A phenylalanine stands out from a helix of small nuclear ribonucleoprotein E, with an isoleucine, a leucine and a second phenylalanine nearby. This greasy patch, bordered by polar residues, is the site for a 124-residue nanobody.

Target sequence: MASTKVQRIMTQPINLIFRFLQSKARIQIWLFEQKDLRIEGRITGFDEYMNLVLDEAEEVSIKKNTRKPLGRILLKGDNITLMMNTGK

Starting nanobody: QVQLVESGGGLVQAGDSLTLSCAASGRTSSITAVGWFRQHPGKEREFVASIEFSSGSTYYADSVKGRFTISRDDVKNMVYLQMNSLKPEDTAVYYCAALTSYLEGGREKPRAYWGQGTQVTVSS

Backbone model:
């Protein structure tokens, strides 16, 4: 159930996309060169460039300990450094 | 750089079996996983099953566990979906998708490729 965290997503196996689609997990995404803001959401789709459609997305500020609802978004794959299952 | 062609769809009766094939060509050595998805009329595509090439691990949607089996023939660059005990709710267009990873200028460049789909119709 609990996910293992890694420091950078650029080296994570692309295969996790299919695993998260199968499990319908809510994941937390760390962004390239962004230390404060993270994105949470559920992957529902992807395109040929590995851009991800996230449903029920939230912008999470670590410094402010706040969340901003984003709804359904497209997140560019080049900006992703880490993905982890939140356990929710 | 990777092309996928699905085949094996058709009209069958409830309870029948059917095998779908996904033929890959092009730069197939870059493929890290293949998955099957299906699209019911008026719905978005949903995950059905996947296989990871390096580990051999397989994953299934709850609605198909125990009835569907994904397998691979890496010599022929084929991935199969064996569908047993078919139900009318399995009626959909089935798509295969391949995940690839390329190195370009020392950076990993992930891509996905989709086939054109094959229709499966299960009558009661």

All structures here are models, and every effect on binding is predicted by evaluating them, not measured. Numbering runs sequentially along each chain and follows no antibody scheme. Each variant is made from, and compared with, the best design so far, called the reference.

At the start, the nanobody's CDR1 and CDR2 loops meet the helix bearing target Asn15, Phe18 and Arg19. CDR3 reaches target Ile14, Met50 and the stretch from Phe46 to Tyr49, while framework aromatics add hydrophobic cover.

Q: Leucine 99, in CDR3, rests against target Ile14, Phe18 and Met50. What happens on changing leucine 99 to valine?

A: The variant ranks lower, and the model cannot place it reliably. Valine is one carbon shorter, so with these particular neighbors it may leave too much of the patch uncovered.

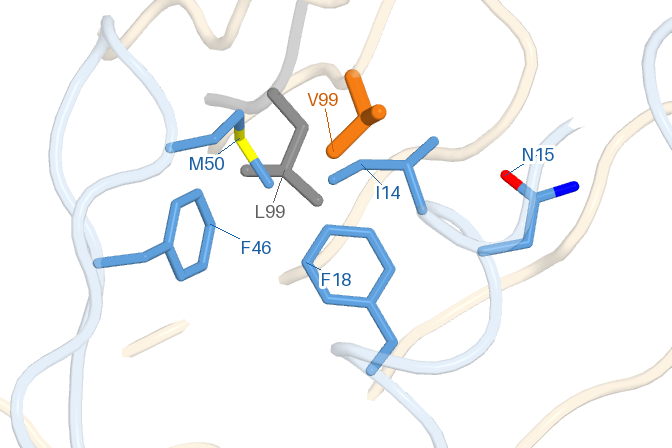
Leucine 99 to valine near target Ile14, Phe18 and Met50, with the old side chain gray, the new one orange and target residues blue. Only one of the repeated predictions is pictured each time, with dashes for its possible hydrogen bonds; the text follows the consensus of the predictions, so the two can differ.

Q: Arginine 111, also in CDR3, lies against target Tyr49. How does arginine 111 to tryptophan fare?

A: The calculation strongly disfavors it, and no dependable pose emerges. A flexible arginine can drape along a tyrosine ring, whereas a broad, rigid indole may not fit the same space.

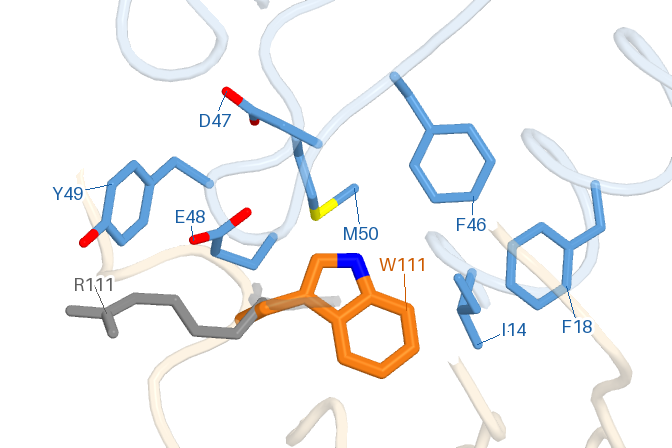
Arginine 111 to tryptophan beside target Glu48 and Tyr49.

Q: In CDR3, alanine 97 grazes target Phe18 and Phe46, while alanine 112 contacts Phe46 and shares a backbone hydrogen bond with target Glu48. What about alanine 97 to lysine together with alanine 112 to serine?

A: The pair ranks far lower, and its placement is uncertain. Both mutations bring polar groups toward aromatic rings, where shedding water would be costly, but their effects cannot be separated.

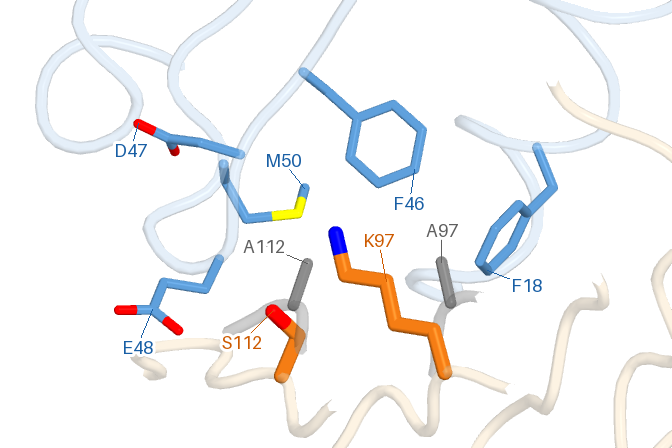
Alanine 97 to lysine and alanine 112 to serine near target Phe18, Phe46 and Glu48.

Q: Serine 50 in CDR2 touches target Phe18, and proline 110 in CDR3 touches target Ile14. Suppose we combine serine 50 to glycine with proline 110 to leucine?

A: This variant is favored, and it becomes the reference. Gly50 only brushes Phe18, while Leu110 keeps Ile14 and adds target Met50. The pose shifts: binder Phe47 and Tyr59 now reach Phe18, and Leu99 reaches target Phe46. Binder Phe37 leaves Phe18, Thr32 loses its hydrogen bond to target Asn15, and Glu52 loses its salt bridge to target Arg19. Better hydrophobic packing plausibly outweighs those polar losses, though neither mutation can be credited alone.

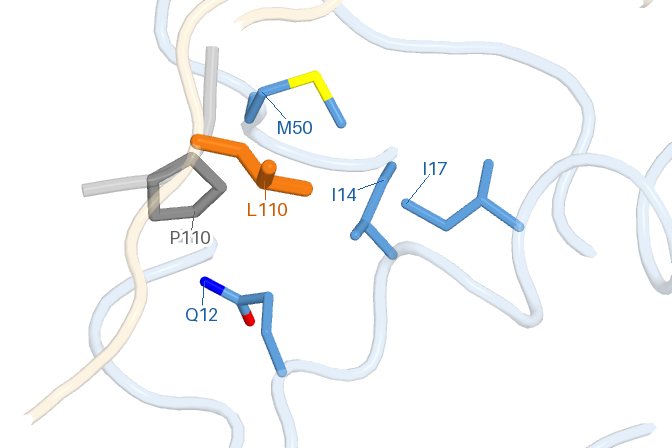
Proline 110 to leucine, one of the two mutations, near target Ile14 and Met50.

Q: Glutamate 104 in CDR3 has no steady contact with the target. What does reversing its charge, glutamate 104 to lysine, do?

A: The ranking is about the same, and the reference stays. The lysine finds no partner either, although binder Leu99 loses touch with target Met50. This position probably faces solvent, which suits either charge.

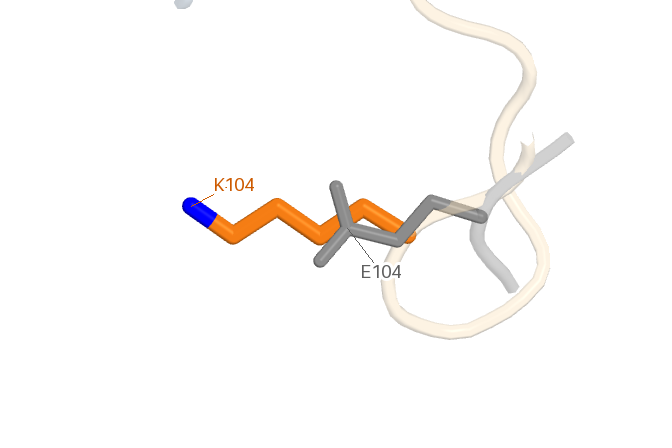
Glutamate 104 to lysine, with no target residue close enough to show.

Q: Leucine 99 now contacts target Ile14, Phe18, Phe46 and Met50. How does the calculation treat leucine 99 to arginine?

A: It is heavily disfavored, with no trustworthy pose. The likely cause is a long, charged side chain among hydrophobic residues that cannot replace the water it would lose.

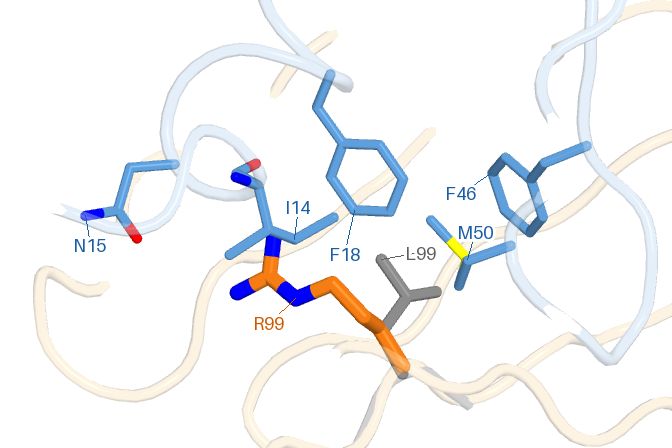
Leucine 99 to arginine, overlaid on the reference pose, among target Ile14, Phe18, Phe46 and Met50.

Q: Glycine 50 lies just within reach of target Phe18. What follows from glycine 50 to tryptophan?

A: The variant ranks much lower, and the model fails to settle on a complex. With binder Phe47 and Tyr59 already against Phe18, there is probably no room for another large ring.

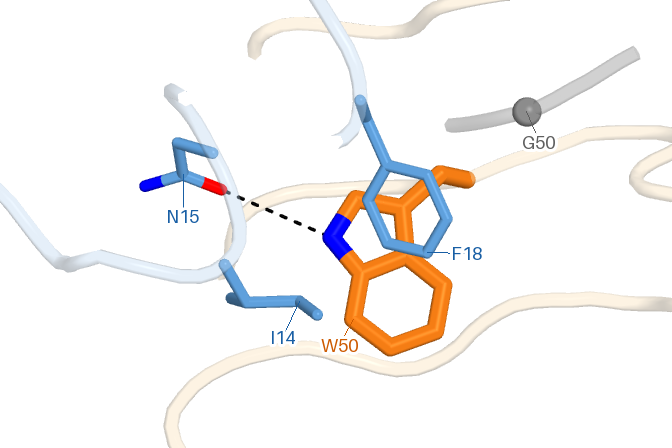
Glycine 50 to tryptophan near target Ile14, Asn15 and Phe18.

Q: Tyrosine 59 in CDR2 lies across target Phe18, Arg19 and Gln22. Where does tyrosine 59 to asparagine rank?

A: Far below the reference, and without a reliable pose. Tyrosine offers a broad face to both an aromatic ring and the stems of polar side chains, and a small amide presumably cannot cover that stretch of helix.

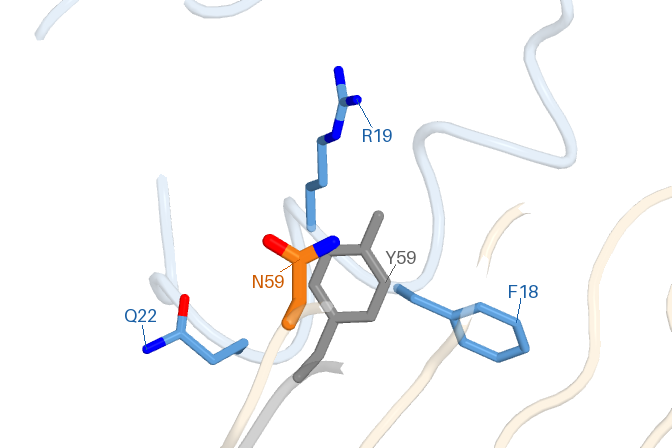
Tyrosine 59 to asparagine opposite target Phe18, Arg19 and Gln22.

Q: And tyrosine 59 to proline, facing the same three target residues?

A: This one is disfavored. Proline keeps Phe18 and Gln22 but misses Arg19. Binder Phe37 regains Phe18, while neighboring Tyr60 loses its backbone hydrogen bond to Gln22. The small ring seems to preserve only part of tyrosine's coverage, and it may distort the backbone too.

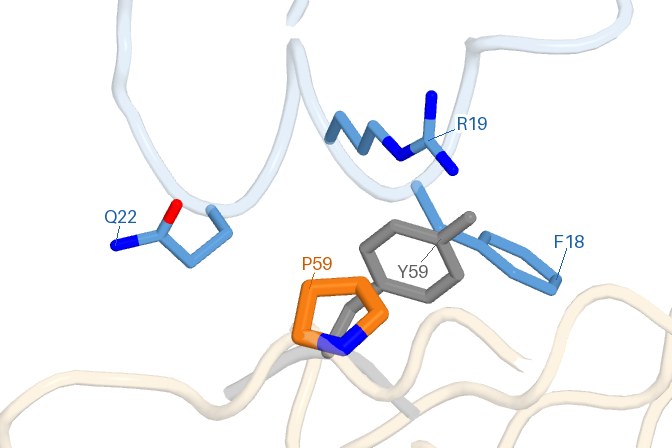
Tyrosine 59 to proline opposite target Phe18, Arg19 and Gln22.

Q: Arginine 107 in CDR3 makes no lasting contact with the target. What comes of arginine 107 to leucine?

A: The two designs rank about level, so the reference is retained. Leucine also stays clear of the target, and a hydrophobic group with nothing to lean on would be expected to add little.

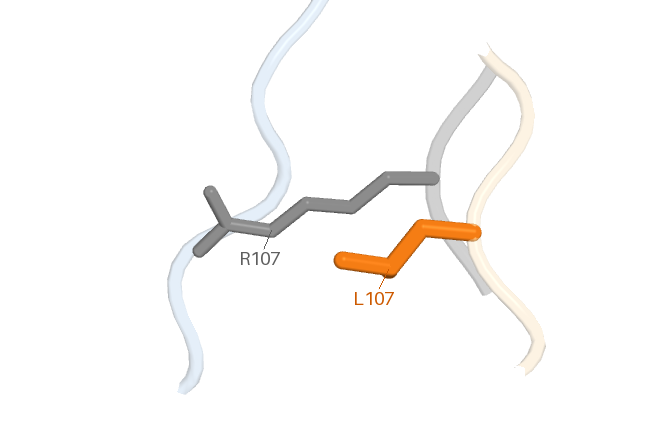
Arginine 107 to leucine, with the old binder overlaid on the new pose and no target residue within range.

Q: Alanine 33 in CDR1 sits against target Phe18. What is the effect of adding a hydroxyl, alanine 33 to serine?

A: The variant ranks lower. Serine still touches Phe18, so the cost probably lies in the quality of that contact: a hydroxyl against a hydrophobic surface lacks a good hydrogen-bonding partner.

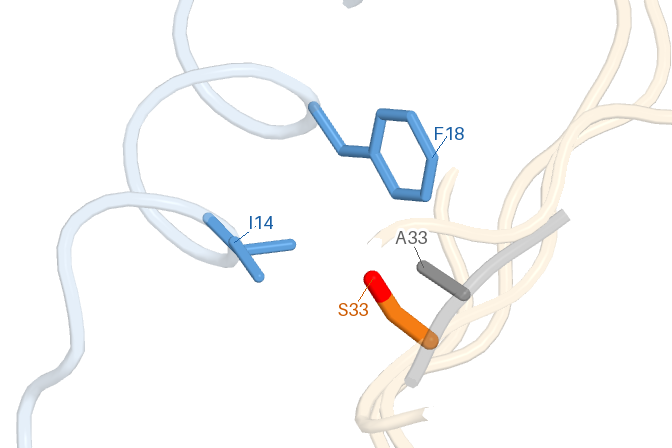
Alanine 33 to serine beside target Ile14 and Phe18.

Q: Threonine 100 in CDR3 has no consistent partner on the target. What about threonine 100 to lysine?

A: It ranks higher and is carried forward as the reference. Lysine makes no steady contact either, and the only change in contacts is that binder Phe37 leaves target Leu21. The contacts do not explain this gain.

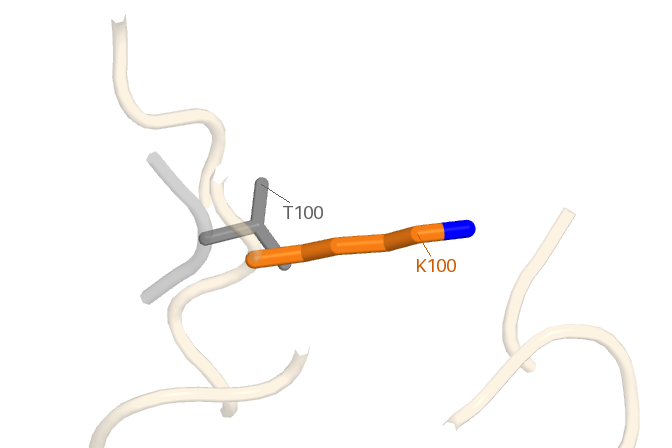
Threonine 100 to lysine, with no target residue near enough to draw.

Q: Glutamate 108 in CDR3 likewise holds no steady contact. How is glutamate 108 to proline judged?

A: It is strongly disfavored. Yet proline touches target Gln12, binder Arg107 reaches target Phe32, and binder Phe37 returns to target Leu21. Added contacts need not mean better predicted binding, and the loop may simply be better served by a flexible, polar residue here.

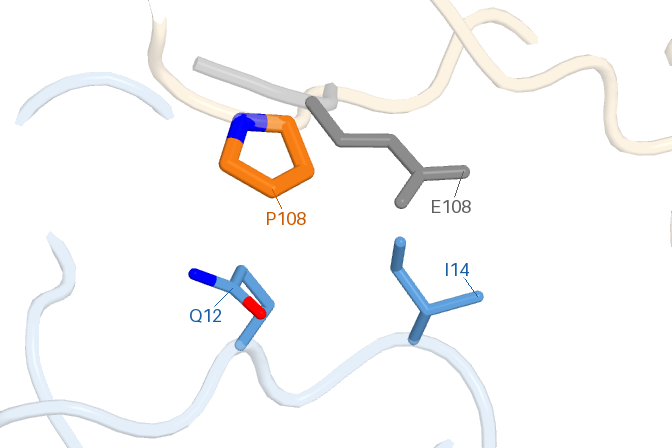
Glutamate 108 to proline near target Gln12 and Ile14, with the old binder overlaid on the new pose.

Q: What if that unpartnered side chain changes another way, glutamate 108 to leucine?

A: The variant falls far down the ranking. Leucine makes no steady contact, and although binder Phe37 regains target Leu21, both Ala33 and Leu99 lose target Ile14. This suggests that position 108 influences how the loops sit on the patch.

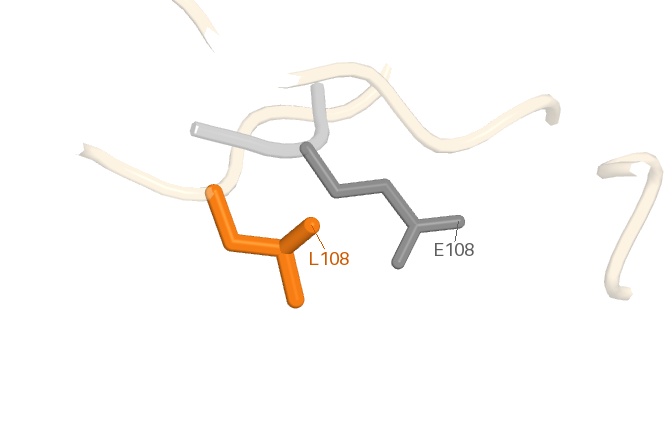
Glutamate 108 to leucine, with no target residue close enough to appear.

Q: And a side chain branched nearer the backbone, glutamate 108 to isoleucine?

A: The calculation disfavors it, though less severely. Isoleucine finds no partner, and binder Phe37 again touches target Leu21. The contacts offer no clear reason, but every nonpolar replacement ranks lower, which points to a role for glutamate's charge or its effect on loop shape.

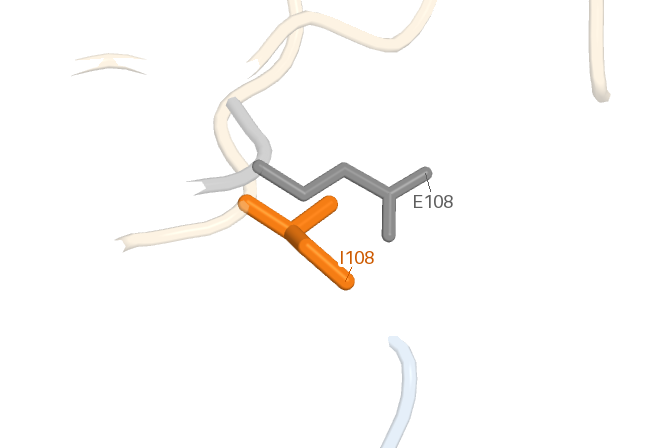
Glutamate 108 to isoleucine, with the old binder overlaid on the new pose and no target residue in range.

Q: Alanine 97 now makes only glancing contact with target Phe46. What does alanine 97 to arginine give?

A: A much lower rank and no credible pose. As in the earlier pair containing lysine 97, a long, charged side chain points toward the aromatic patch, where there is probably neither space nor a countercharge.

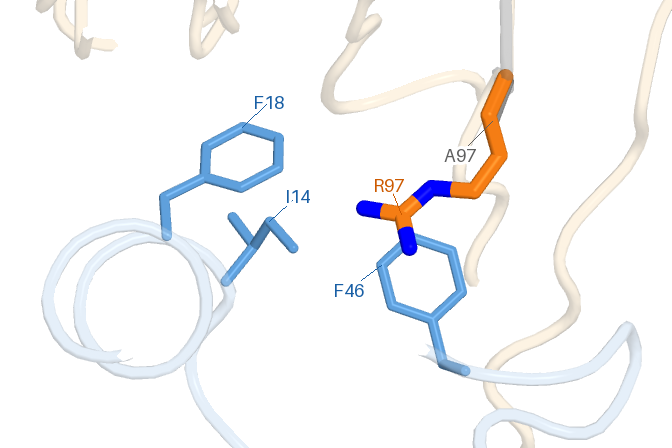
Alanine 97 to arginine, overlaid on the reference pose, near target Ile14, Phe18 and Phe46.

Q: In a reference carrying Gly50, Lys100 and Leu110, leucine 99 touches target Ile14, Phe18, Phe46 and Met50. How does leucine 99 to valine fare here?

A: This time it is favored, and it becomes the reference. Valine keeps Ile14 and Phe46 and gives up the other two. Binder Glu108 gains a backbone-to-backbone hydrogen bond with target Ile9 and a contact with target Met10. Perhaps, with Leu110 covering Met50, a smaller residue lets CDR3 settle closer. The same mutation ranked lower in the starting design, so its value depends on the surrounding sequence.

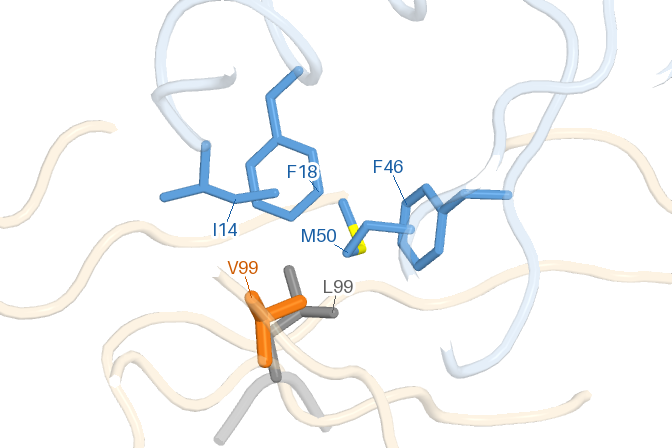
Leucine 99 to valine among target Ile14, Phe18, Phe46 and Met50.

Q: Alanine 33 contacts target Ile14 and Phe18, and arginine 107 now skims target Ile9 and Thr11. What about alanine 33 to aspartate with arginine 107 to tyrosine?

A: The combination ranks far lower and cannot be placed with confidence. A carboxylate against hydrophobic residues is the likelier culprit, given how serine fared at position 33, but the tyrosine may contribute.

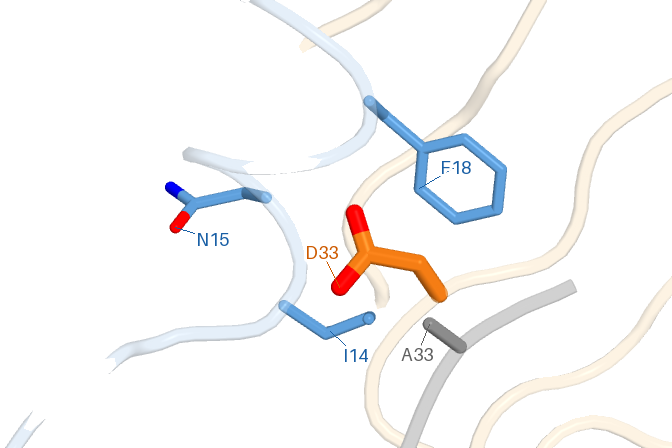
Alanine 33 to aspartate, one of the two mutations, near target Ile14, Asn15 and Phe18.

The best design overall carries serine 50 to glycine, leucine 99 to valine, threonine 100 to lysine and proline 110 to leucine. It ranks far higher than the start, and its predicted interface is confident.

Final nanobody: QVQLVESGGGLVQAGDSLTLSCAASGRTSSITAVGWFRQHPGKEREFVAGIEFSSGSTYYADSVKGRFTISRDDVKNMVYLQMNSLKPEDTAVYYCAAVKSYLEGGREKLRAYWGQGTQVTVSS

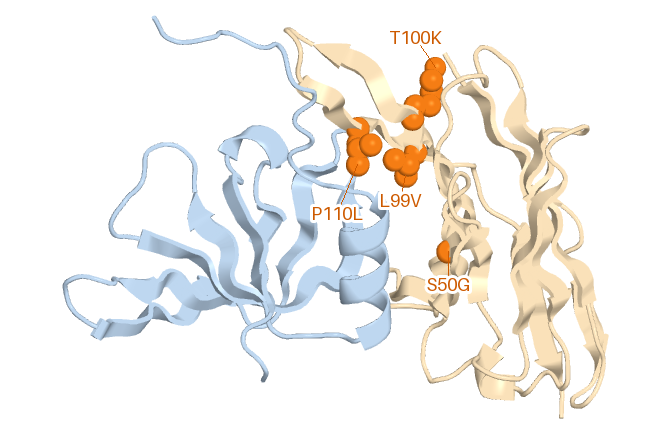
The final complex, with the target pale blue, the binder pale orange and side chains that differ from the start as orange spheres.

What the predictions favor on this target is closely fitted, nonpolar cover for its Ile14, Phe18, Phe46 and Met50. On the binder, that means alanine at 33, small residues at 50 and 97, and valine at 99 in company with leucine at 110. Tyrosine at 59 spans the helix. Framework Phe47 also meets the helix, and Phe37 and Trp114 meet target Phe46, though these aromatics are untested by mutation.

Around the rim, the favored design keeps binder Arg111 against target Tyr49 and makes backbone hydrogen bonds from Tyr60, Glu108 and Ala112 to target Gln22, Ile9 and Glu48, respectively. Binder Glu44 and Lys109 form salt bridges with target Arg72 and Asp78. Lysine is preferred to threonine at 100 for reasons the contacts leave open, while the single mutations at 104 and 107 make little difference.

The predictions argue against polar groups at 33, long charged side chains at 97 and 99, tryptophan at 50 or 111, a smaller residue at 59, and nonpolar replacements for glutamate 108. They also favor retesting a rejected hydrophobic mutation once its neighbors have changed.